# Mutations at the interface of a minibinder and a Rieske domain-containing protein

The target was a Rieske domain-containing protein from Pseudomonadota.

Target sequence: MAWIKVCPADALTASTFRVVENDDGDEILVARVGDEIYAVANECSHDRRGFEGGCIEDGQIVCPRHGARFCLKTGEVKAPPAYVDIEVYPVRIEDQWIEVEEEPL

Starting minibinder sequence: GVDREALLQRILARLNNIPVYESSSNIVGAVLQDDFDLEEIVEELGYEFEYEEDEYIKEYAAIVEEDDELFIFYLGIDYIGHKFATLRRIQ

Predicted starting complex, target first:
């Protein structure tokens, strides 16, 4: 299992996210919520586009186009017009870097 | 500011009793029934819609102004076949 370096741990501020790409070209969204860091597929299951321009509310990523919502911790869809959960990725802090695993849980 | 749920309900007035929900502080939406004819709705509303599609979404989009606030109104169908309306504040 390969790990991808995202950014220094102190560079990811509260309620913000970064996007990285794995070797297969899949994009992974890595977000800080309070003291926790989560990673989910950067793909809204409604239109299959990324969450760039979206916001984080109540531990959920909000799609900027049509307002679908997903729990960052579990990937569970929380609001229409999406109806399908998104994948969750393992996250760790290693040598003061946030890293995400190449493959989802 | 503008009551976005009320505005979306007014835009969709011919489609009585469609539940409107708040997705975020800037976005409200409605889930449309399968038998809605989106082209007929677009023609009846008369906004200057632009149409876009890819393999996942087919949608019409128009700018709507209410009380000096600007919104983008989306009306579309996704790849699963679910029809939707979205009103997003842009100004």
């Amino acid at each position: 299992m390969a790990w991808i370096k995202v950014c220094p741990a102190d560079a990811l501020t509260a309620s913000t996210f970064r996007v990285v790409e794995n070797d297969d070209g899949d994009e992974i969204l890595v977000a800080r919520v309070g003291d926790e860091i989560y990673a989910v597929a950067n793909e809204c299951s409604h239109d299959r586009r990324g969450f760039e321009g979206g916001c984080i509310e109540d531990g959920q990523i909000v799609c900027p186009r049509h307002g679908a919502r997903f729990c960052l911790k579990t990937g569970e869809v929380k609001a229409p017009p999406a109806y399908v959960d998104i994948e969750v990725y393992p996250v760790r802090i290693e040598d003061q870097w946030i890293e995400v695993e190449e493959e989802p849980l | 500011g503008v009551d976005r749920e009320a505005l979306l309900q007014r835009i969709l007035a011919r489609l009585n009793n469609i539940p409107v929900y708040e997705s975020s502080s800037n976005i409200v939406g409605a889930v449309l029934q399968d038998d809605f004819d989106l082209e007929e709705i677009v023609e009846e509303l008369g906004y200057e819609f632009e149409y876009e599609e890819d393999e996942y979404i087919k949608e019409y989009a128009a700018i709507v102004e209410e009380d000096d606030e600007l919104f983008i109104f989306y009306l579309g169908i996704d790849y699963i076949g679910h029809k939707f309306a979205t009103l997003r504040r842009i100004q």

All structures and binding outcomes described here were predicted by computation, and none was measured.

## Strand and loop contacts around target G67, P80 and R48

The first variant, S23Q/F84W, changed two strand positions in the binder. S23 lay against target G67 and hydrogen-bonded to its backbone, while F84 rested on target H46, H66 and P81. The pair was predicted to be strongly destabilizing for binding, and the starting design remained the incumbent. Q23 added hydrogen bonds to the backbone of target H66 and P80, and W84 kept the partners of the phenylalanine. Other binder residues gained contacts with target R65 and H66, but binder D54, Y56 and D78 lost theirs with target R49, D47 and H46, respectively. The larger side chains may have shifted the binder, tightening one region at the expense of another.

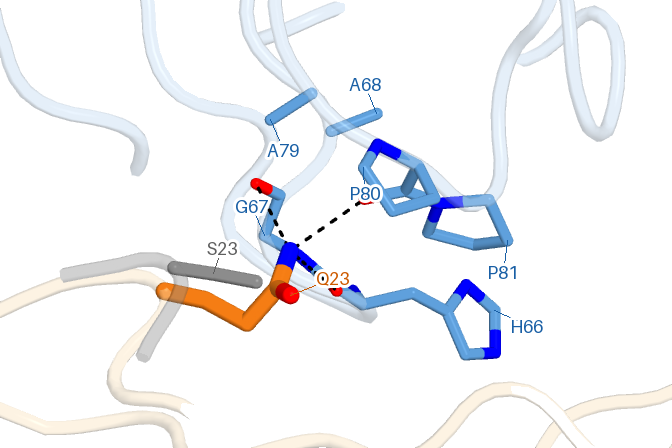
S23Q is shown near target H66, G67 and P80, with the old side chain in gray, the new one in orange and target residues in blue. Throughout, dashed lines are the polar contacts of just the one model drawn; the text goes by what most predictions agree on, which may be fewer bonds.

S24D/Y79E introduced two acidic side chains. Binder S24 had only grazed target E57, V62 and R69, and the loop residue Y79 had hydrogen-bonded to target R48. In silico, affinity declined relative to the incumbent, and the variant was dropped. E79 formed a salt bridge with target R48, while D24 met target V62 and sat close to target E57. Repulsion between these neighboring carboxylates was a plausible cause, although neither mutation was tested alone.

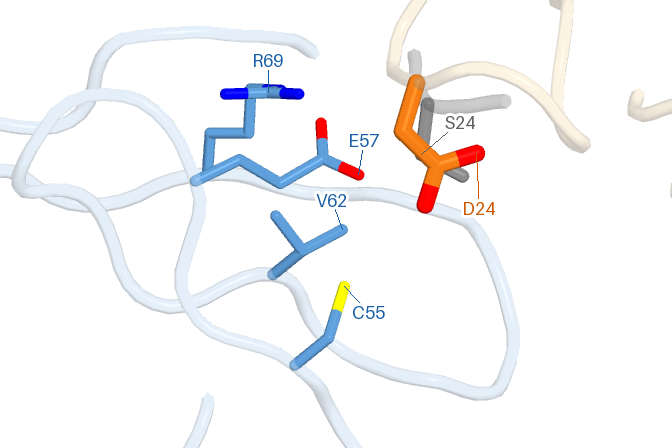
S24D is shown with target C55, E57, V62 and R69.

I27L/D54M altered binder I27, a strand residue set against target P64 and G67, and D54, a loop residue salt-bridged to target R49. Predicted binding went down sharply, and neither mutation was kept. The binder could not be placed reliably on the target, so its new contacts were unknown. Methionine cannot form the salt bridge and leucine branches at a different carbon from isoleucine, so either charge or shape could have been responsible.

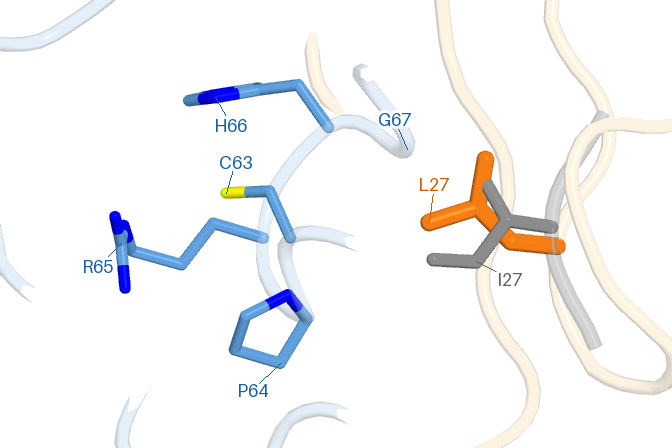
I27L is shown beside the target segment from C63 to G67.

S23M/V31I enlarged both the binder serine bonded to the backbone of target G67 and the valine on the second strand that touched target P80. With these mutations installed, the design was predicted to be a far inferior binder and was set aside. No dependable bound arrangement emerged. Methionine lacks the serine hydroxyl, and extra bulk at either position may have crowded the target loops.

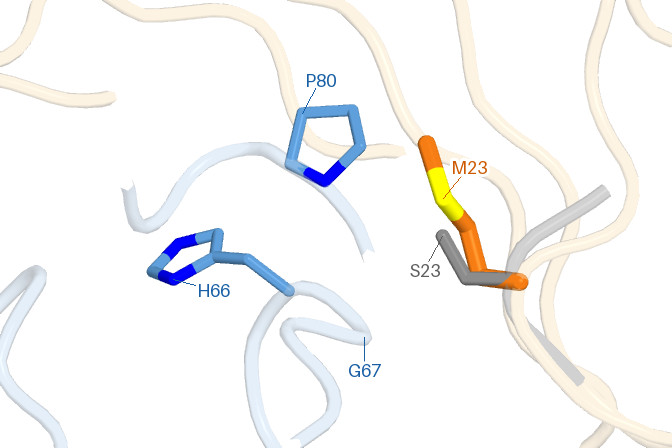
S23M is shown with target H66, G67 and P80.

Y21W/S24A changed the binder's first strand, where Y21 leaned on target P80 and S24 lay at the fringe of target E57, V62 and R69. Bearing these substitutions, the binder was predicted to bind less strongly, so the starting design stayed in place. W21 still contacted target P80, and A24 was as peripheral as the serine had been. The contacts did not explain the decline.

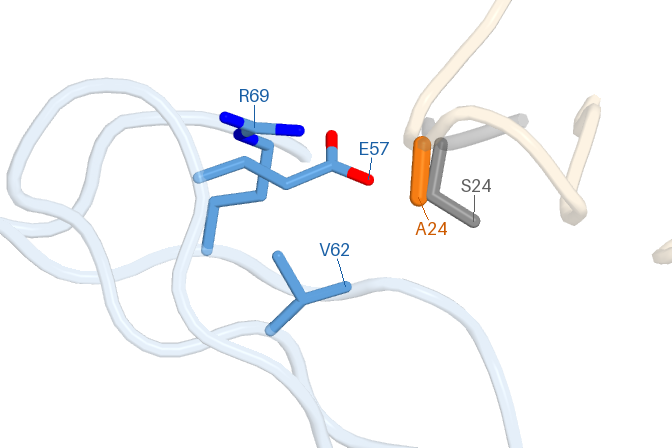
S24A is shown with target E57, V62 and R69.

R14F/Y79E combined two binder loop mutations, one at R14, which had no persistent target contact, and one at Y79, the hydrogen-bond partner of target R48. The computed effect was stabilizing for binding, and this variant became the incumbent. F14 made no lasting contact either, while E79 again formed a salt bridge with target R48. A carboxylate suits an arginine partner, but Y79E had also been part of the weaker S24D/Y79E variant. The accompanying mutation evidently mattered, and an indirect contribution from F14 could not be excluded.

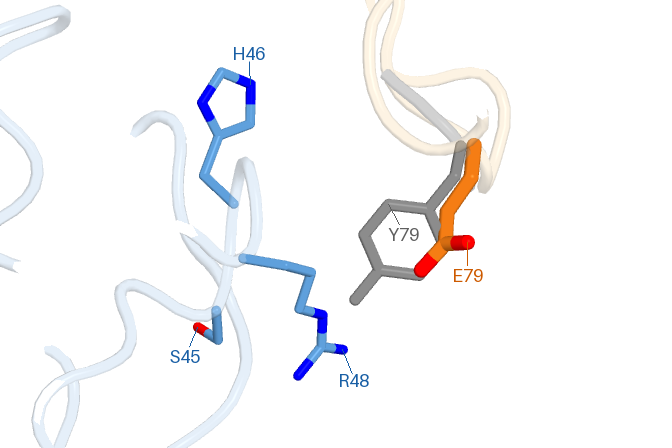
Y79E is shown with target S45, H46 and R48.

## Contacts with the target's histidine and proline loops

Y21R/F84L removed two aromatic rings from the binder, that of Y21 on target P80 and that of F84 on target H46, H66 and P81. Modelled affinity fell far below that of the incumbent, which was retained. The complex was too uncertain for contacts to be assigned. Aromatic faces generally fit well against proline and histidine rings, and losing either one may have removed important support.

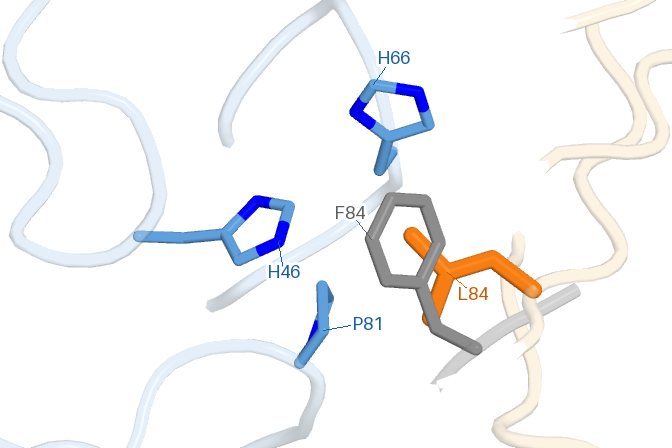
F84L is shown with target H46, H66 and P81.

S23F/Y56H replaced the binder serine at target G67 together with Y56, a loop residue lying across target D47 and R48. Binding dropped steeply in the prediction, and the variant was discarded. It had no well-defined position on the target. A phenyl ring may have been too large for a site so near the target backbone, and histidine offered less surface than tyrosine, but the two effects could not be separated.

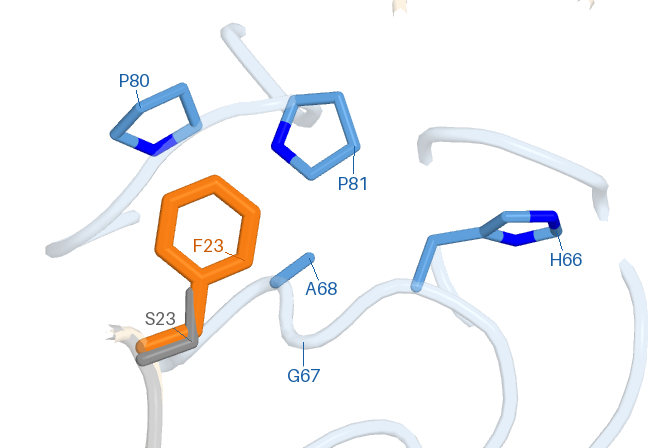
S23F is shown with target H66, G67, A68, P80 and P81.

R88E reversed the charge of a residue on the binder's sixth strand that hydrogen-bonded to the backbone of target P64. This mutation alone gave a much poorer predicted binder and was not adopted. E88 only brushed target P64 and R65. Arginine has a long reach and can donate hydrogen bonds to backbone carbonyls, whereas the shorter glutamate carboxylate cannot, which probably accounted for the loss.

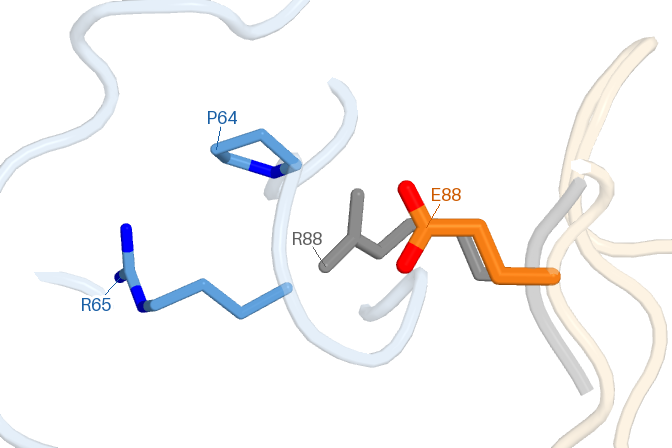
R88E is shown with target P64 and R65.

S23V/V31M placed a branched, nonpolar residue at the binder's contact with target G67 and a longer, flexible one at its contact with target P80. The resulting binder was expected to hold the target far less strongly, and the incumbent was unchanged. No trustworthy binding geometry was obtained. Every replacement of S23 had accompanied a large decline, consistent with a need for a small hydrogen-bonding residue, although each had come with a second mutation.

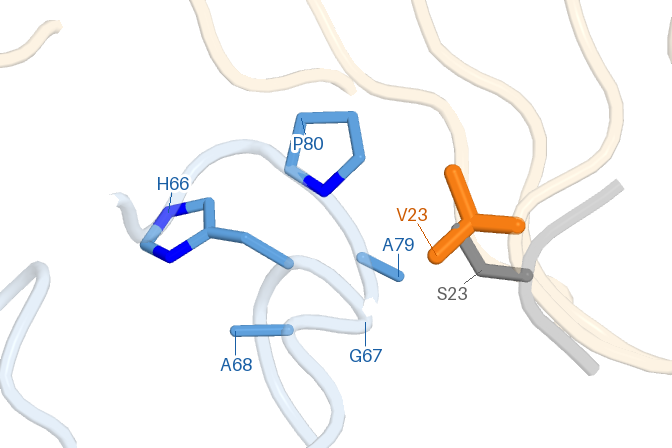
S23V is shown with target H66, G67, A68, A79 and P80.

I27V/Y74L shortened two binder strand residues, I27 at target P64 and G67 and Y74 at target H66. The change was computed to be destabilizing for binding and was not carried forward. V27 retained only target G67, and L74 scarcely reached target R65 and H66. Binder S24 and S25 gained contacts with target V62 and E57, respectively, while the salt bridge from E79 to target R48 disappeared. Thinner coverage of the target loop around H66 was a likely reason for the decline.

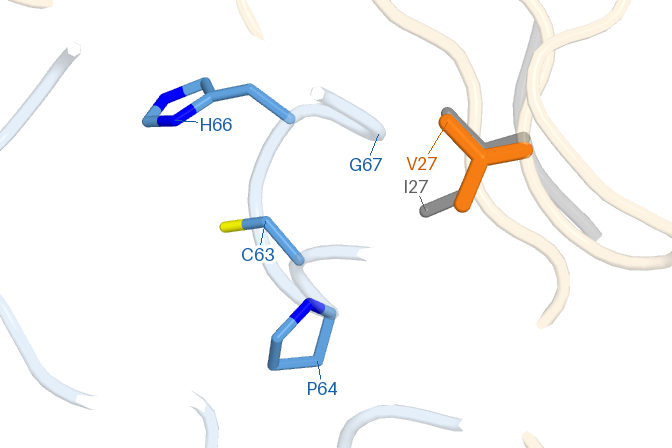
I27V is shown with target C63, P64, H66 and G67.

E59N changed the glutamate on the binder's fourth strand that hydrogen-bonded to target H66. In silico, affinity declined greatly relative to the incumbent, so E59 was kept. The prediction did not settle on a credible complex. Asparagine is shorter and uncharged, which suggested that the reach of the glutamate, its charge or both were needed to engage the histidine.

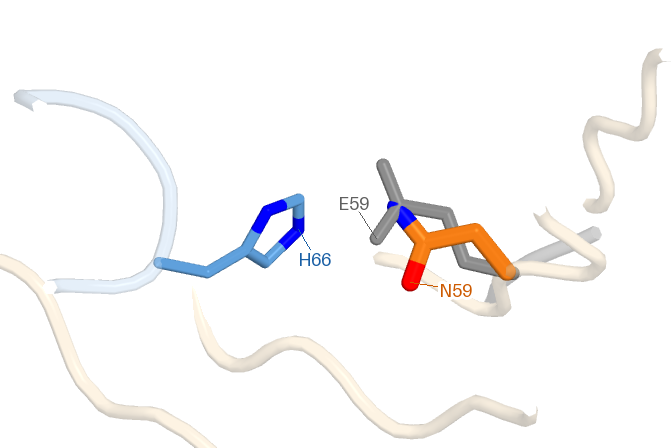
E59N is shown with target H66.

## The edge at target E57 and the surface around target H66

S25K put a lysine at a binder loop position that had made only glancing contact with target E57. Predicted binding stayed about where it was, and the incumbent stood. K25 was similarly marginal and formed no salt bridge. A nearby opposite charge apparently offered little when the flexible side chain did not pair with it.

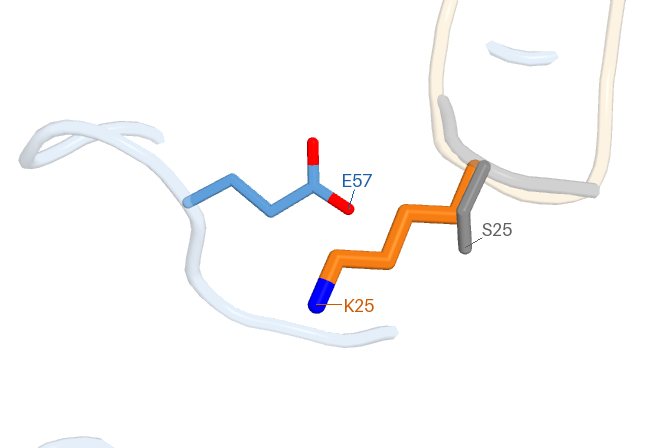
S25K is shown with target E57.

S24P/T86V altered binder S24, loosely adjacent to target E57, V62 and R69, and T86, which sat against target H66 from the sixth strand. With both installed, the design was predicted to be a roughly equivalent binder and did not replace the incumbent. V86 kept the histidine contact, P24 rested on target E57, and binder S25 gained hydrogen bonds to target E57 and contact with target V62. However, binder Y21 parted from target P80, and S23 from target G67. Gains at one end of the first strand may have been offset by losses further along it.

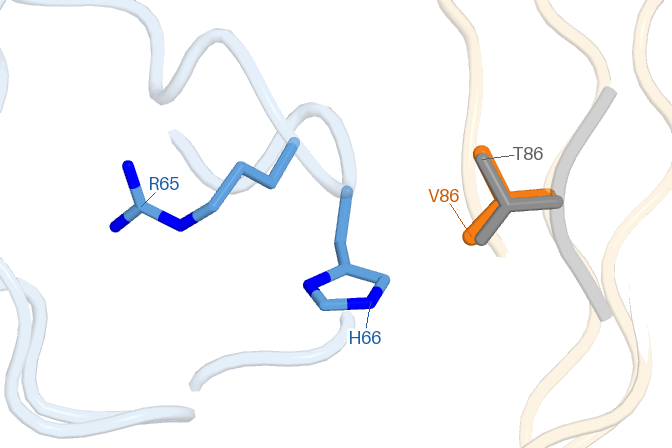
T86V, from the S24P/T86V variant, is shown with target R65 and H66.

T86V was then made alone, exchanging a hydroxyl for a methyl group beside target H66. Bearing this substitution, the binder was predicted to bind more strongly, and T86V joined R14F/Y79E in the incumbent. V86 touched the same histidine, and the gain came even though the salt bridge from binder E79 to target R48 was absent in this model. A nonpolar side chain of similar shape probably suited the histidine ring better. The comparison also implied that S24P had cancelled this benefit in the preceding variant.

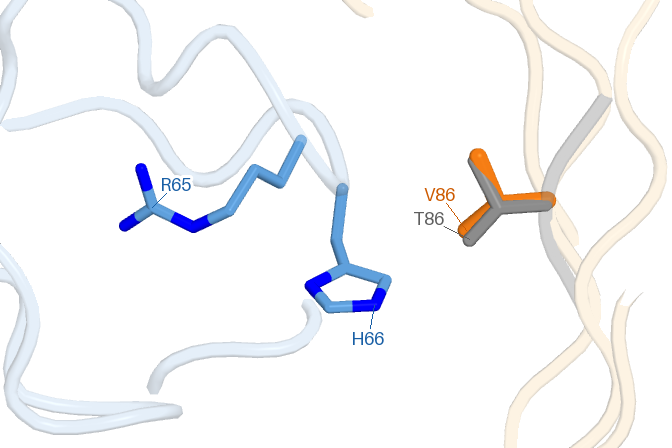
T86V, as a single mutation, is shown with target R65 and H66.

I27L/V31N changed the binder's second strand, where I27 now contacted only target G67 and V31 contacted target P80. The pair was modelled as severely destabilizing for binding and was rejected. The binder's placement was too doubtful to interpret. A polar amide may be a poor partner for a proline ring, but I27L had now appeared in two large declines and could also have been responsible.

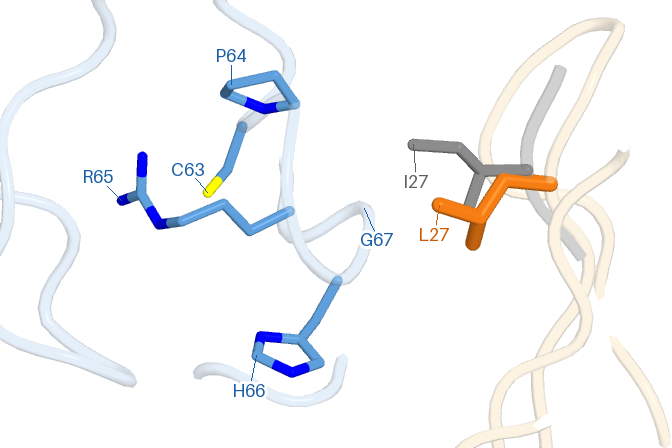
I27L is shown with target P64, R65, H66 and G67.

R4M/A13S involved binder R4, in the first helix, and A13, in a loop, neither of which engaged the target consistently. Computed affinity was on par with that of the incumbent, and the pair was not retained. M4 and S13 likewise formed no stable contacts, in keeping with little effect on the interface.

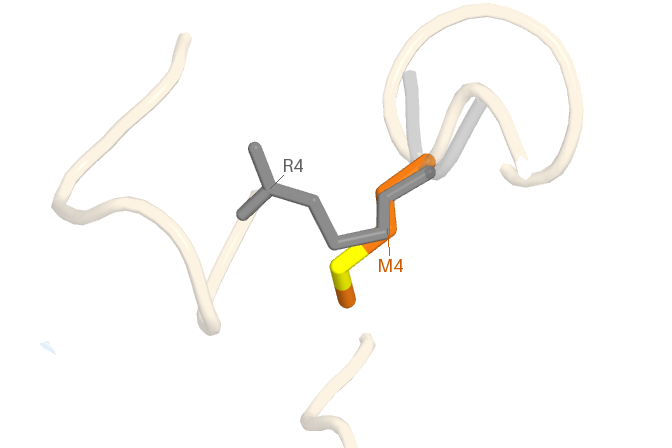
R4M is shown with no target residue close enough to be drawn.

R4M/S24N paired the same helix mutation with a replacement of the binder serine that skirted target E57, V62 and R69. Predicted binding went up, and both mutations entered the incumbent. M4 still had no regular target partner, whereas N24 lay against target E57 and hydrogen-bonded to it. Asparagine resembles aspartate in size, but can donate a hydrogen bond to a carboxylate that aspartate would repel. Given the neutral result for R4M/A13S, S24N was the likelier source of the gain, though it was never tested alone.

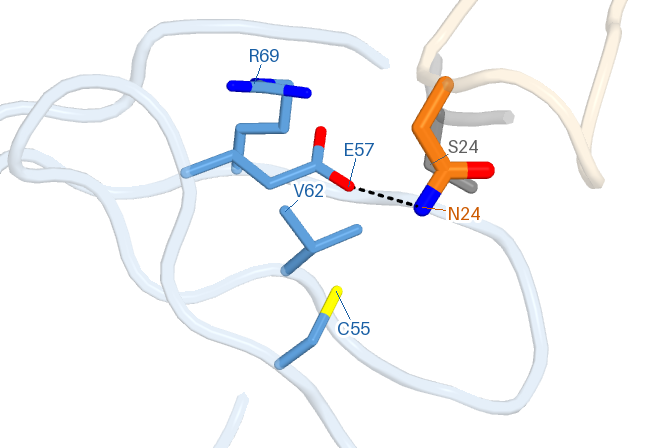
S24N is shown with target C55, E57, V62 and R69.

## The interface as a whole

The best design carried R4M/R14F/S24N/Y79E/T86V and was predicted to bind far better than the starting design. Its interface was modelled with confidence. The salt bridge from binder E79 to target R48 was present again, and binder R88 hydrogen-bonded to the backbone of both target P64 and R65.

Final minibinder sequence: GVDMEALLQRILAFLNNIPVYESNSNIVGAVLQDDFDLEEIVEELGYEFEYEEDEYIKEYAAIVEEDDELFIFYLGIDEIGHKFAVLRRIQ

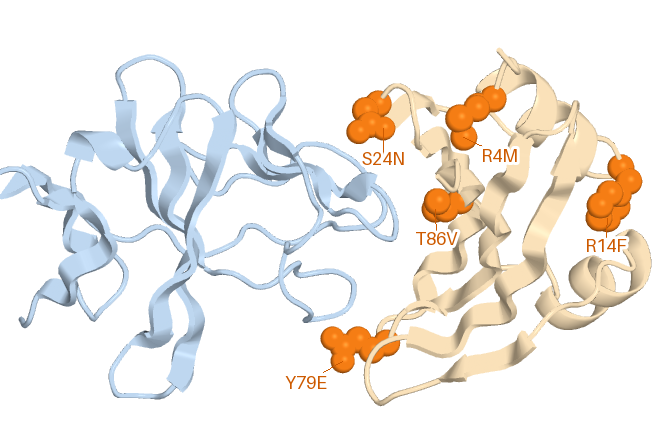
The final complex is shown with the target in pale blue, the binder in pale orange and the side chains that differ from the start as orange spheres.

The predictions favored a binder that surrounded the target loop from P64 to H66. Single mutations gave the clearest evidence, supporting glutamate at binder position 59 to hydrogen-bond with target H66, a long donor such as arginine at 88 to reach the loop backbone, and nonpolar valine over threonine at 86.

Paired mutations pointed, less certainly, to a small serine at binder position 23 against target G67 and a neutral hydrogen-bond donor, asparagine, at 24 beside target E57. They also favored keeping the aromatic binder residues Y21, Y56, Y74 and F84 and the branched nonpolar residues I27 and V31. Acidic binder residues at 54 and 79 complemented target R49 and R48, although their separate contributions were not established.

The predictions argued against enlarging binder position 23, placing a negative charge next to target E57, shortening the polar side chains at 59 and 88, and trimming the rings that covered the target's histidines and prolines. Larger rings and extra hydrogen bonds did not ensure better predicted binding, particularly when established contacts were lost elsewhere.